# A minibinder against a Pseudomonas JAB domain-containing protein

The target was a JAB domain-containing protein from Pseudomonas, and the sequence shown may be just one domain of it.

Target sequence: MFLIPPGDLSTPELERELLHPVRIDGPCASGRPLRTVRVQRQLDVARELLLRRLKPQLRGESALNTPQKLCEWLKLHCAGLEHEVFLVLYLNLRGQLIDVERMFRGGLRSTQVSTREIVKAALAHNAAAVIVAHNHPGGDPLPSSADHSLTITLDAALNVCDIRLFDHFLIAGDRIVSFAEQHWL

Starting binder: MTKEEYVDMLQKEKGPFMDDEAREVIENMIDYLREHVEDPARFKQDVDLIFDTMELINEIKSR

Modelled complex:
Amino acid sequence: MFLIPPGDLSTPELERELLHPVRIDGPCASGRPLRTVRVQRQLDVARELLLRRLKPQLRGESALNTPQKLCEWLKLHCAGLEHEVFLVLYLNLRGQLIDVERMFRGGLRSTQVSTREIVKAALAHNAAAVIVAHNHPGGDPLPSSADHSLTITLDAALNVCDIRLFDHFLIAGDRIVSFAEQHWL
Amino acid sequence: MTKEEYVDMLQKEKGPFMDDEAREVIENMIDYLREHVEDPARFKQDVDLIFDTMELINEIKSR
């Protein structure tokens, strides 16, 4: 039995699943009751819909001028994740969101976080600025030394290309820590 | 706020829903929250998500 990821469904399909959850046929591999699995799916569907609702606001309004909406989006994106992800937000000269890219920290894959890949993507997007964010699923609000080193290296590399690293946000549970506010950037 | 205080807030807000379908969806989410979410930070995140989902459902059904 296989469910299509919420990110691959259309908005009308997501709206239908929110109100009329897809029945999960076959054995529950996790040992959880089928009702619990359906509700978890509905919550994931709701999260995707809410993310789609917020994203145009960040594109139409400057993400730099709506910090509360940006923080809301970041927290929502990272809610419920059991592993670390790294987000890169590419911004134009007006501070409007061009695109978002997700990368993995400690990756077993070619998509792991690297300064080179971020600079490459920023140039491909014609970004004037970049915001980065990562989460700590365990809720630790303190960046690691590796987090600081990556930030310093990325800031230097982007700056050589006339691209501003505007901030680095750490999402730790219901808290969000700004590197810029802490003067780490 | 305590877990029960958050649940009481959600139950109070749920009351304005116009039909049984919306109420059932939200009630199932509240039940899931109470029964399966132990971490306080995660609990608060899910409370916020459920509040936002109520508004989302109201918008869908108003069309």

All structures and binding outcomes here were computed rather than measured, with designs judged by the score a model gave their interface.

## The binder's second and third helices

The first design carried E27Q, which replaced an acid with an amide in the binder's second helix. E27 had made no lasting contact with the target. Predicted affinity was essentially unchanged, and the starting sequence remained the best design so far. Q27 stayed clear of the target too, which probably explained why the charge mattered so little. A hydrogen bond from the binder's N28 to the target's R35 disappeared at no evident cost.

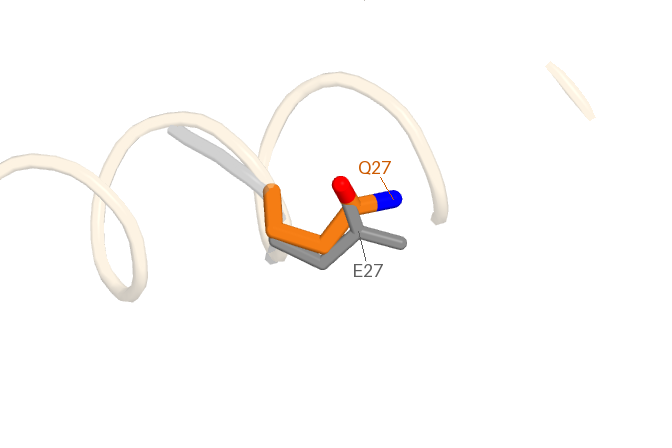
The binder's E27Q mutation, with the old side chain in gray and the new one in orange; target residues, blue in these close-ups, were too distant to be drawn here. Only one of the repeated predictions is pictured each time, with dashes for its possible hydrogen bonds; only those that persist from model to model count as bonds in the text.

The next design combined D46L and I57L in the third helix. D46 had no stable partner, while I57 rested on the target's L18 and L19. This design was predicted to bind more tightly and became the best so far, so both mutations were carried forward. L46 now lay against the target's L43 and G80, and L57 reached the target's E15 as well as L18 and L19. The binder's Y32 also shifted its hydrogen bond from the target's Q40 to T36, and the binder's E35 formed a salt bridge with the target's R35. Replacing a carboxylate with leucine plausibly suited the nonpolar surface of L43, and leucine at 57 may have fitted its patch better, but the two contributions could not be separated.

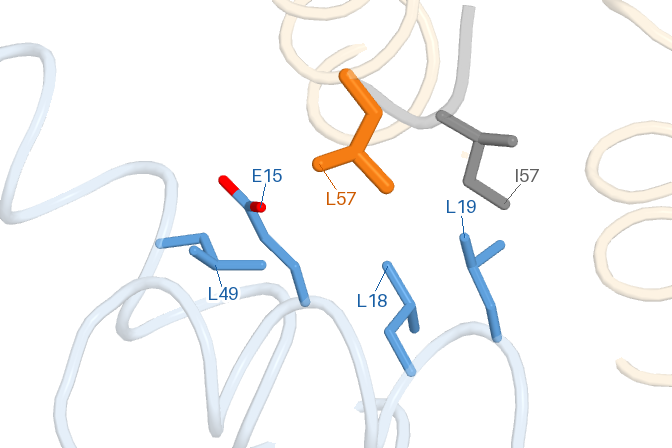
I57L beside the target's E15, L18, L19 and L49.

R23K and H36N followed, both in the second helix. In the best design so far, neither R23 nor H36 held a steady contact with the target. The pair left expected affinity about where it was and was not kept. Neither K23 nor N36 found a partner, and small gains and losses of packing elsewhere appeared to cancel. These polar substitutions were probably tolerated because they lay outside the main contact area.

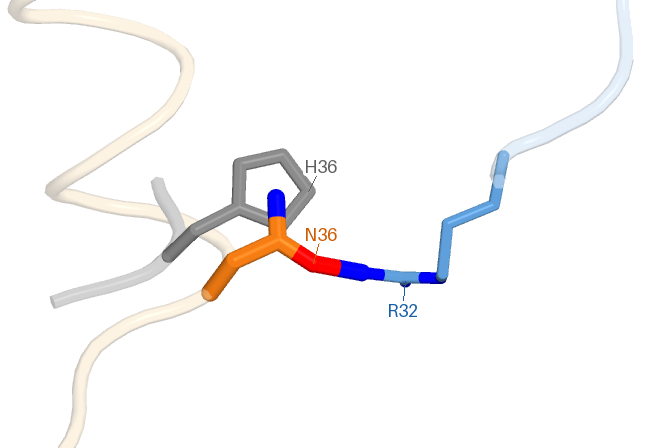
H36N near the target's R32.

Another design reduced the size of one side chain and made another polar, through Y32S and L46N. Y32 had lain along the target's R35, T36 and V39, with a hydrogen bond to T36, and L46 had covered the target's L43 and G80. Together the mutations were expected to reduce affinity, and they were dropped. S32 retained only V39, while N46 merely grazed its former partners. The binder's R42 also lost its hold on the target's G80. Serine cannot span a helical surface as a tyrosine ring can, and asparagine is a poor match for leucine, so lost nonpolar packing at either site could have been responsible.

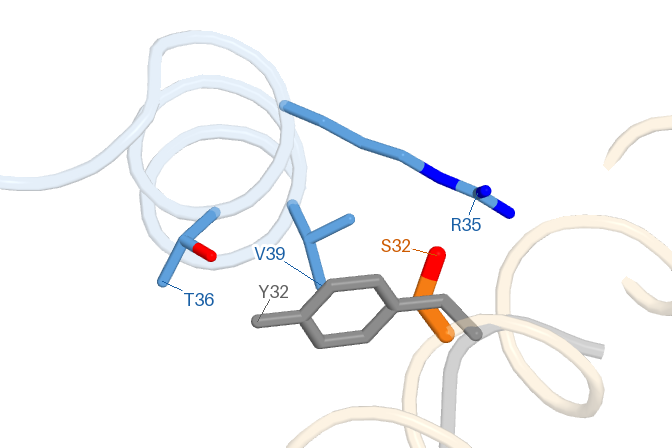
Y32S against the target's R35, T36 and V39.

## Around the target's L43 and G80

Q45Y and I60H placed rings at two sites in the binder's third helix. Q45 had sat against the target's A79 and formed hydrogen bonds to the backbone of G80 and G173, whereas I60 only brushed the target's E15. The design was far inferior by the score and was set aside. The model could not place it on the target with confidence, so there were no new contacts to interpret. A bulky tyrosine would be unlikely to reproduce the way the glutamine amide bridged two target loops. That made Q45Y the more natural suspect, although I60H was never tested apart from it.

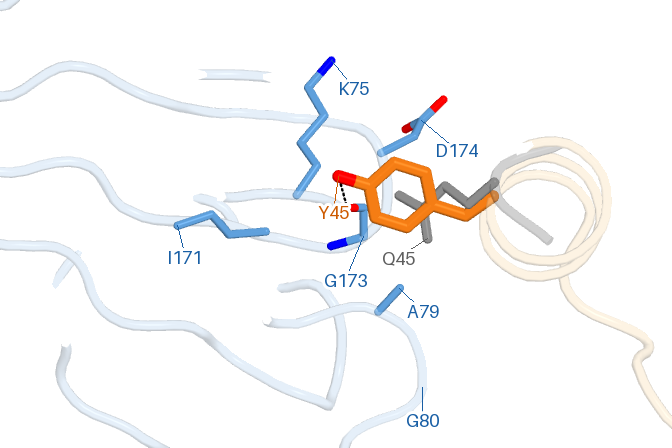
Q45Y among the target's A79, G80, I171, G173 and D174.

The single mutation L49W enlarged a side chain in the middle of the same helix, where the binder's L49 had nestled against the target's L43, A46 and R47. The result was predicted to bind more weakly, and leucine was retained. W49 kept those partners and added the target's L50, L76 and A79. Elsewhere, however, the binder's V25 lost the target's L19, and the binder's Y32 moved from the target's R35 toward Q40 and L43. The large indole may have disturbed how the two binder helices sat on the target. Touching more residues did not by itself make a better interface.

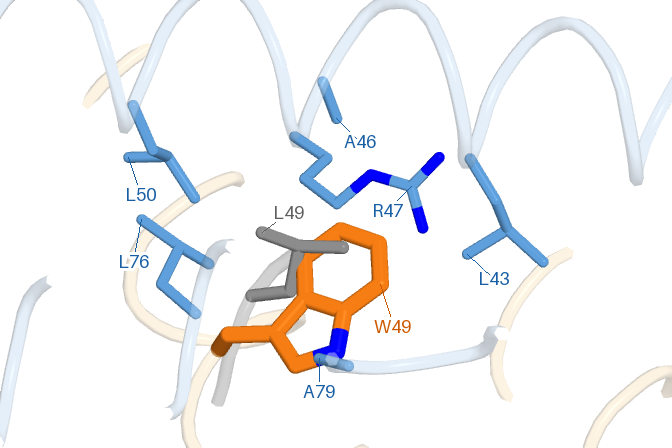
L49W surrounded by the target's L43, A46, R47, L50, L76 and A79.

M29I exchanged one hydrophobic residue for another in the second helix. M29 had been in contact with the target's Q42 and L43. Predicted affinity fell sharply, and the mutation was discarded. I29 touched the target's V39 and Q42 but no longer L43, and a salt bridge gained between the binder's D31 and the target's R35 did not make up the difference. Methionine is long and flexible, while isoleucine is shorter and branches close to the backbone. The site therefore seemed to require a particular reach and shape as well as nonpolar character.

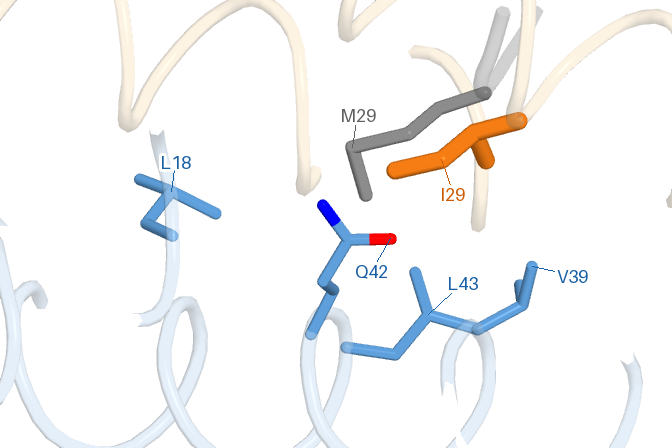
M29I with the target's L18, V39, Q42 and L43.

The following design altered two charges, with D31S in the second helix and R42E in the third. D31 had only a marginal contact with the target's R35. The binder's R42 lay against the target's G80 and E82, forming a hydrogen bond to the backbone of the first and a salt bridge with the second. These mutations were expected to reduce affinity greatly and were not adopted. No reliable bound arrangement emerged. Glutamate at 42 could not donate the hydrogen bond and would face the like charge of E82, which offered a likely explanation, though a contribution from D31S could not be excluded.

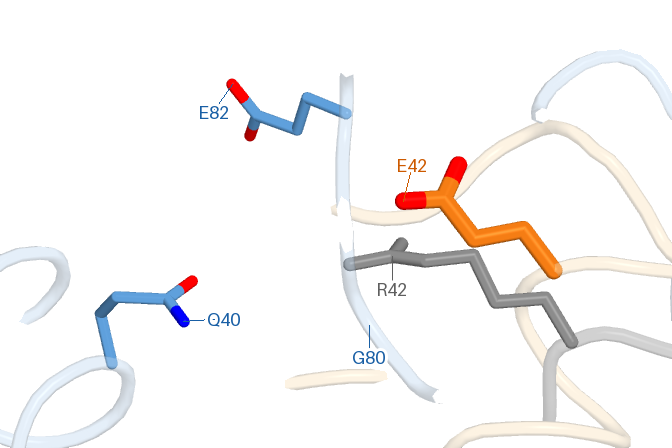
R42E near the target's Q40, G80 and E82.

## The target's L18 and L19 and neighboring surfaces

Q11E, in the binder's first helix, was paired with M18P, in the loop after it. Neither original residue had a persistent contact with the target. The design was about level by the score, so the best design so far stood. E11 and P18 also remained off the interface, with only a modest reshuffling of contacts along the third helix. An added charge away from the target and a proline in a loop were apparently easy to accommodate.

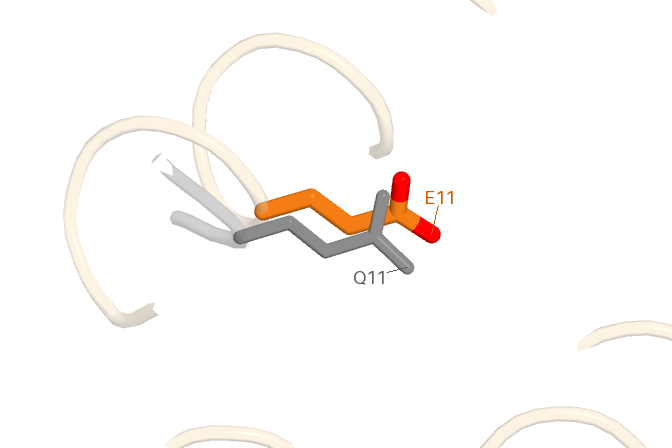
Q11E, with no target residue near enough to be drawn.

A22I added bulk near the start of the second helix, where A22 had just skimmed the target's L19. This design was inferior by the score, and alanine stayed. I22 made no more of L19 than alanine had, so the contacts did not explain the loss. One possibility was that a β-branched residue, which favors helices less than alanine does, sat poorly within the binder itself.

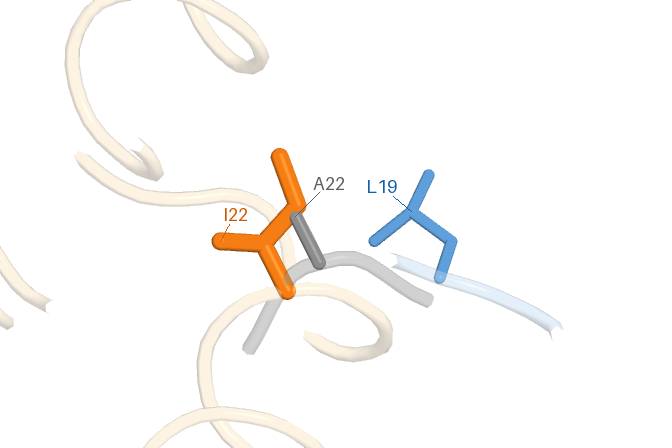
A22I next to the target's L19.

L57P changed a residue late in the third helix that had packed against the target's E15, L18 and L19. The design was predicted to bind much more weakly and was rejected. Its position on the target could not be modelled with confidence. Proline lacks both the reach of leucine and the backbone NH needed for helical hydrogen bonding, so it probably removed hydrophobic contact and distorted the helix at once.

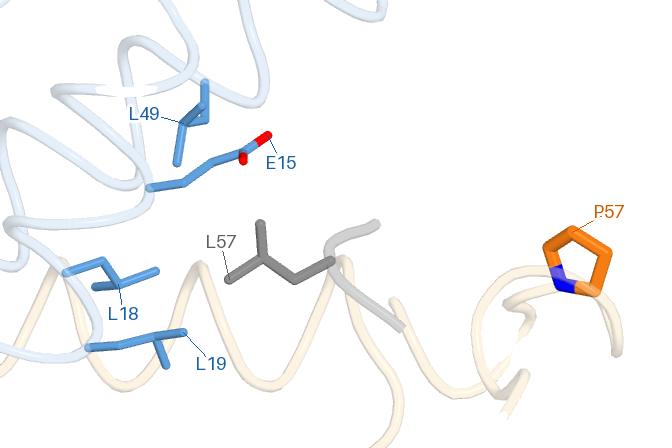
L57P, laid onto the earlier design's pose, with the target's E15, L18, L19 and L49.

M29Q and L46A were then made together. The binder's M29 had touched the target's Q42 and L43, and its L46 had touched the target's L43 and G80. A large drop in affinity was predicted, and neither mutation was kept. Again the model found no dependable binding mode. Glutamine is nearly as long as methionine but polar, and alanine is much shorter than leucine, so L43 probably lost nonpolar cover from both helices. This agreed with the earlier results at these positions without showing which mutation mattered more.

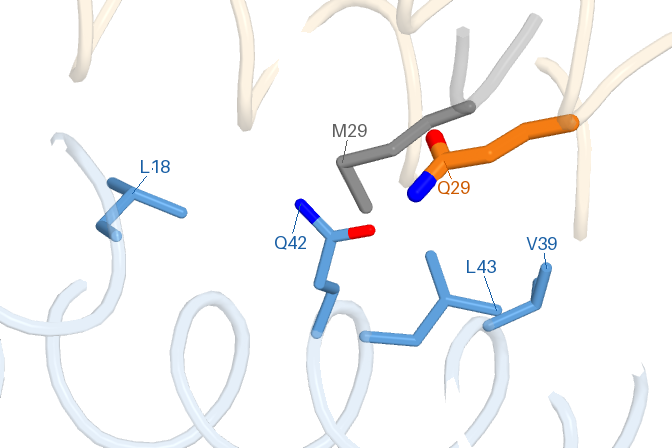
M29Q facing the target's L18, V39, Q42 and L43.

L57G removed the side chain that had rested on the target's E15, L18 and L19. It too was far inferior by the score, and L57 remained. No trustworthy complex was obtained. Glycine and proline differ greatly in flexibility, yet both destabilize helices and neither can cover a leucine patch. The two results suggested that position 57 needed a substantial hydrophobic side chain on an intact helix, though they did not distinguish packing from helix stability.

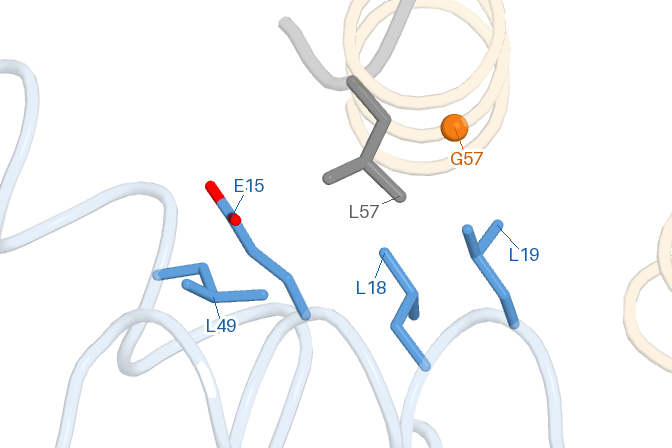
L57G opposite the target's E15, L18, L19 and L49.

## The binder's second helix and the adjoining loop

E27Q returned, this time with L33I. E27 still had no steady target contact, and L33 made only glancing contact with the target's L43. The combination was expected to enhance affinity, and both mutations passed into a new best design so far. Neither Q27 nor I33 engaged the target consistently. The neighboring Y32, however, gave up its contact with the target's R35 and its hydrogen bond to T36, bonding instead to Q40 and packing against Q40 and L43. The salt bridge from the binder's E35 to the target's R35 was also lost.

Since E27Q had been neutral in the starting sequence, L33I was the likelier cause, perhaps through an adjustment of the binder's internal packing, but it was not tested alone. A similar shift of Y32 had accompanied the predicted loss with L49W, so that movement was not a sufficient explanation.

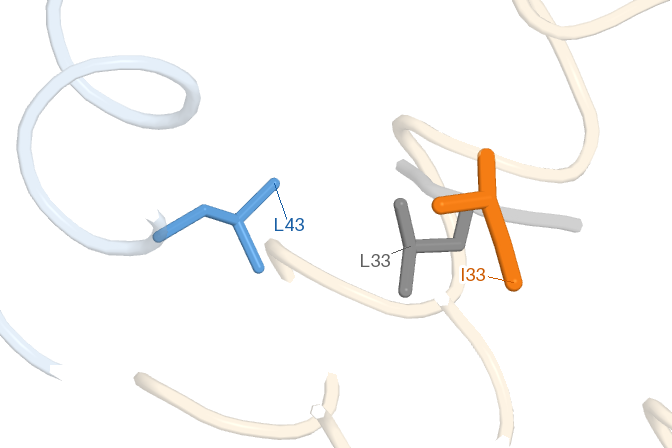
L33I near the target's L43.

D39N neutralized an acid in the loop between the binder's second and third helices. D39 had been only loosely in touch with the target's P137 and G138. The design was predicted to bind more tightly, and the mutation was kept. N39 formed a hydrogen bond to the backbone of the target's P137, and farther away the binder's E21 regained its packing against the target's H20. An asparagine amide can donate a hydrogen bond to a backbone carbonyl, whereas a charged aspartate cannot. That difference probably accounted for the gain from such a small change in shape.

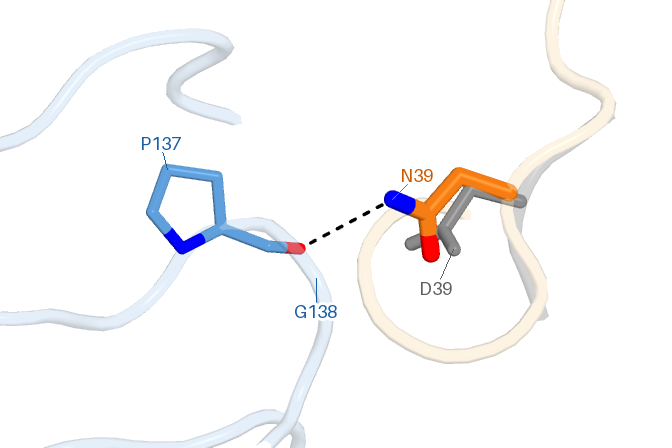
D39N beside the target's P137 and G138.

## The interface as a whole

The design containing D39N was the best overall. It differed from the start by E27Q, L33I, D39N, D46L and I57L, had a confidently modelled interface, and was predicted to bind far more tightly.

Final binder: MTKEEYVDMLQKEKGPFMDDEAREVIQNMIDYIREHVENPARFKQLVDLIFDTMELLNEIKSR

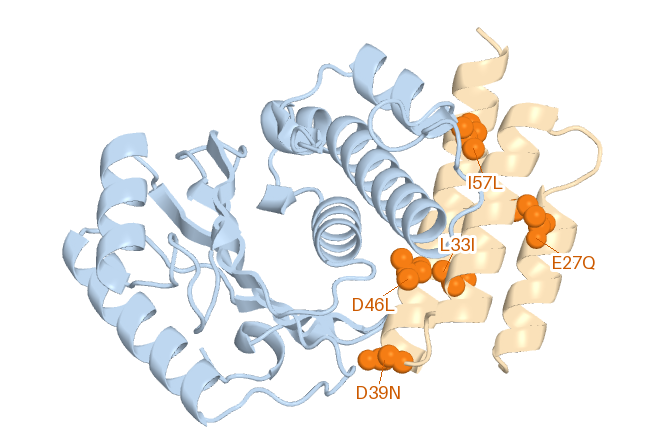
The whole final complex, with the target in pale blue, the binder in pale orange and the side chains that differ from the start as orange spheres.

The predictions favored well-fitted hydrophobic side chains on two helices. Near the target's L43, this meant a long, flexible methionine at binder position 29 and leucine rather than tryptophan at 49. Tyrosine at 32 and leucine at 46 also appeared useful, although they were only ever changed alongside other residues. On the target's L18 and L19, leucine at 57 was favored, accompanied by the binder's V25, T53 and L56.

Along the target's loops, the predictions favored hydrogen-bond donors: asparagine at 39 for the backbone of P137 and, on the evidence of paired mutations, arginine at 42 for G80 and E82 and glutamine at 45 for G80 and G173. The binder's D31, E59 and R63 formed modelled salt bridges with the target's R35, R53 and E15, respectively, but their individual worth was not established.

The changes to avoid, by these predictions, were isoleucine at 22 or 29, excess bulk at 49, and proline or glycine at 57. Small or polar replacements around the target's L43, an acid facing its E82 and a ring at binder position 45 also belonged to disfavored designs. Binder positions 11, 18, 23, 27 and 36 tolerated the substitutions tried and seemed the safest places to vary.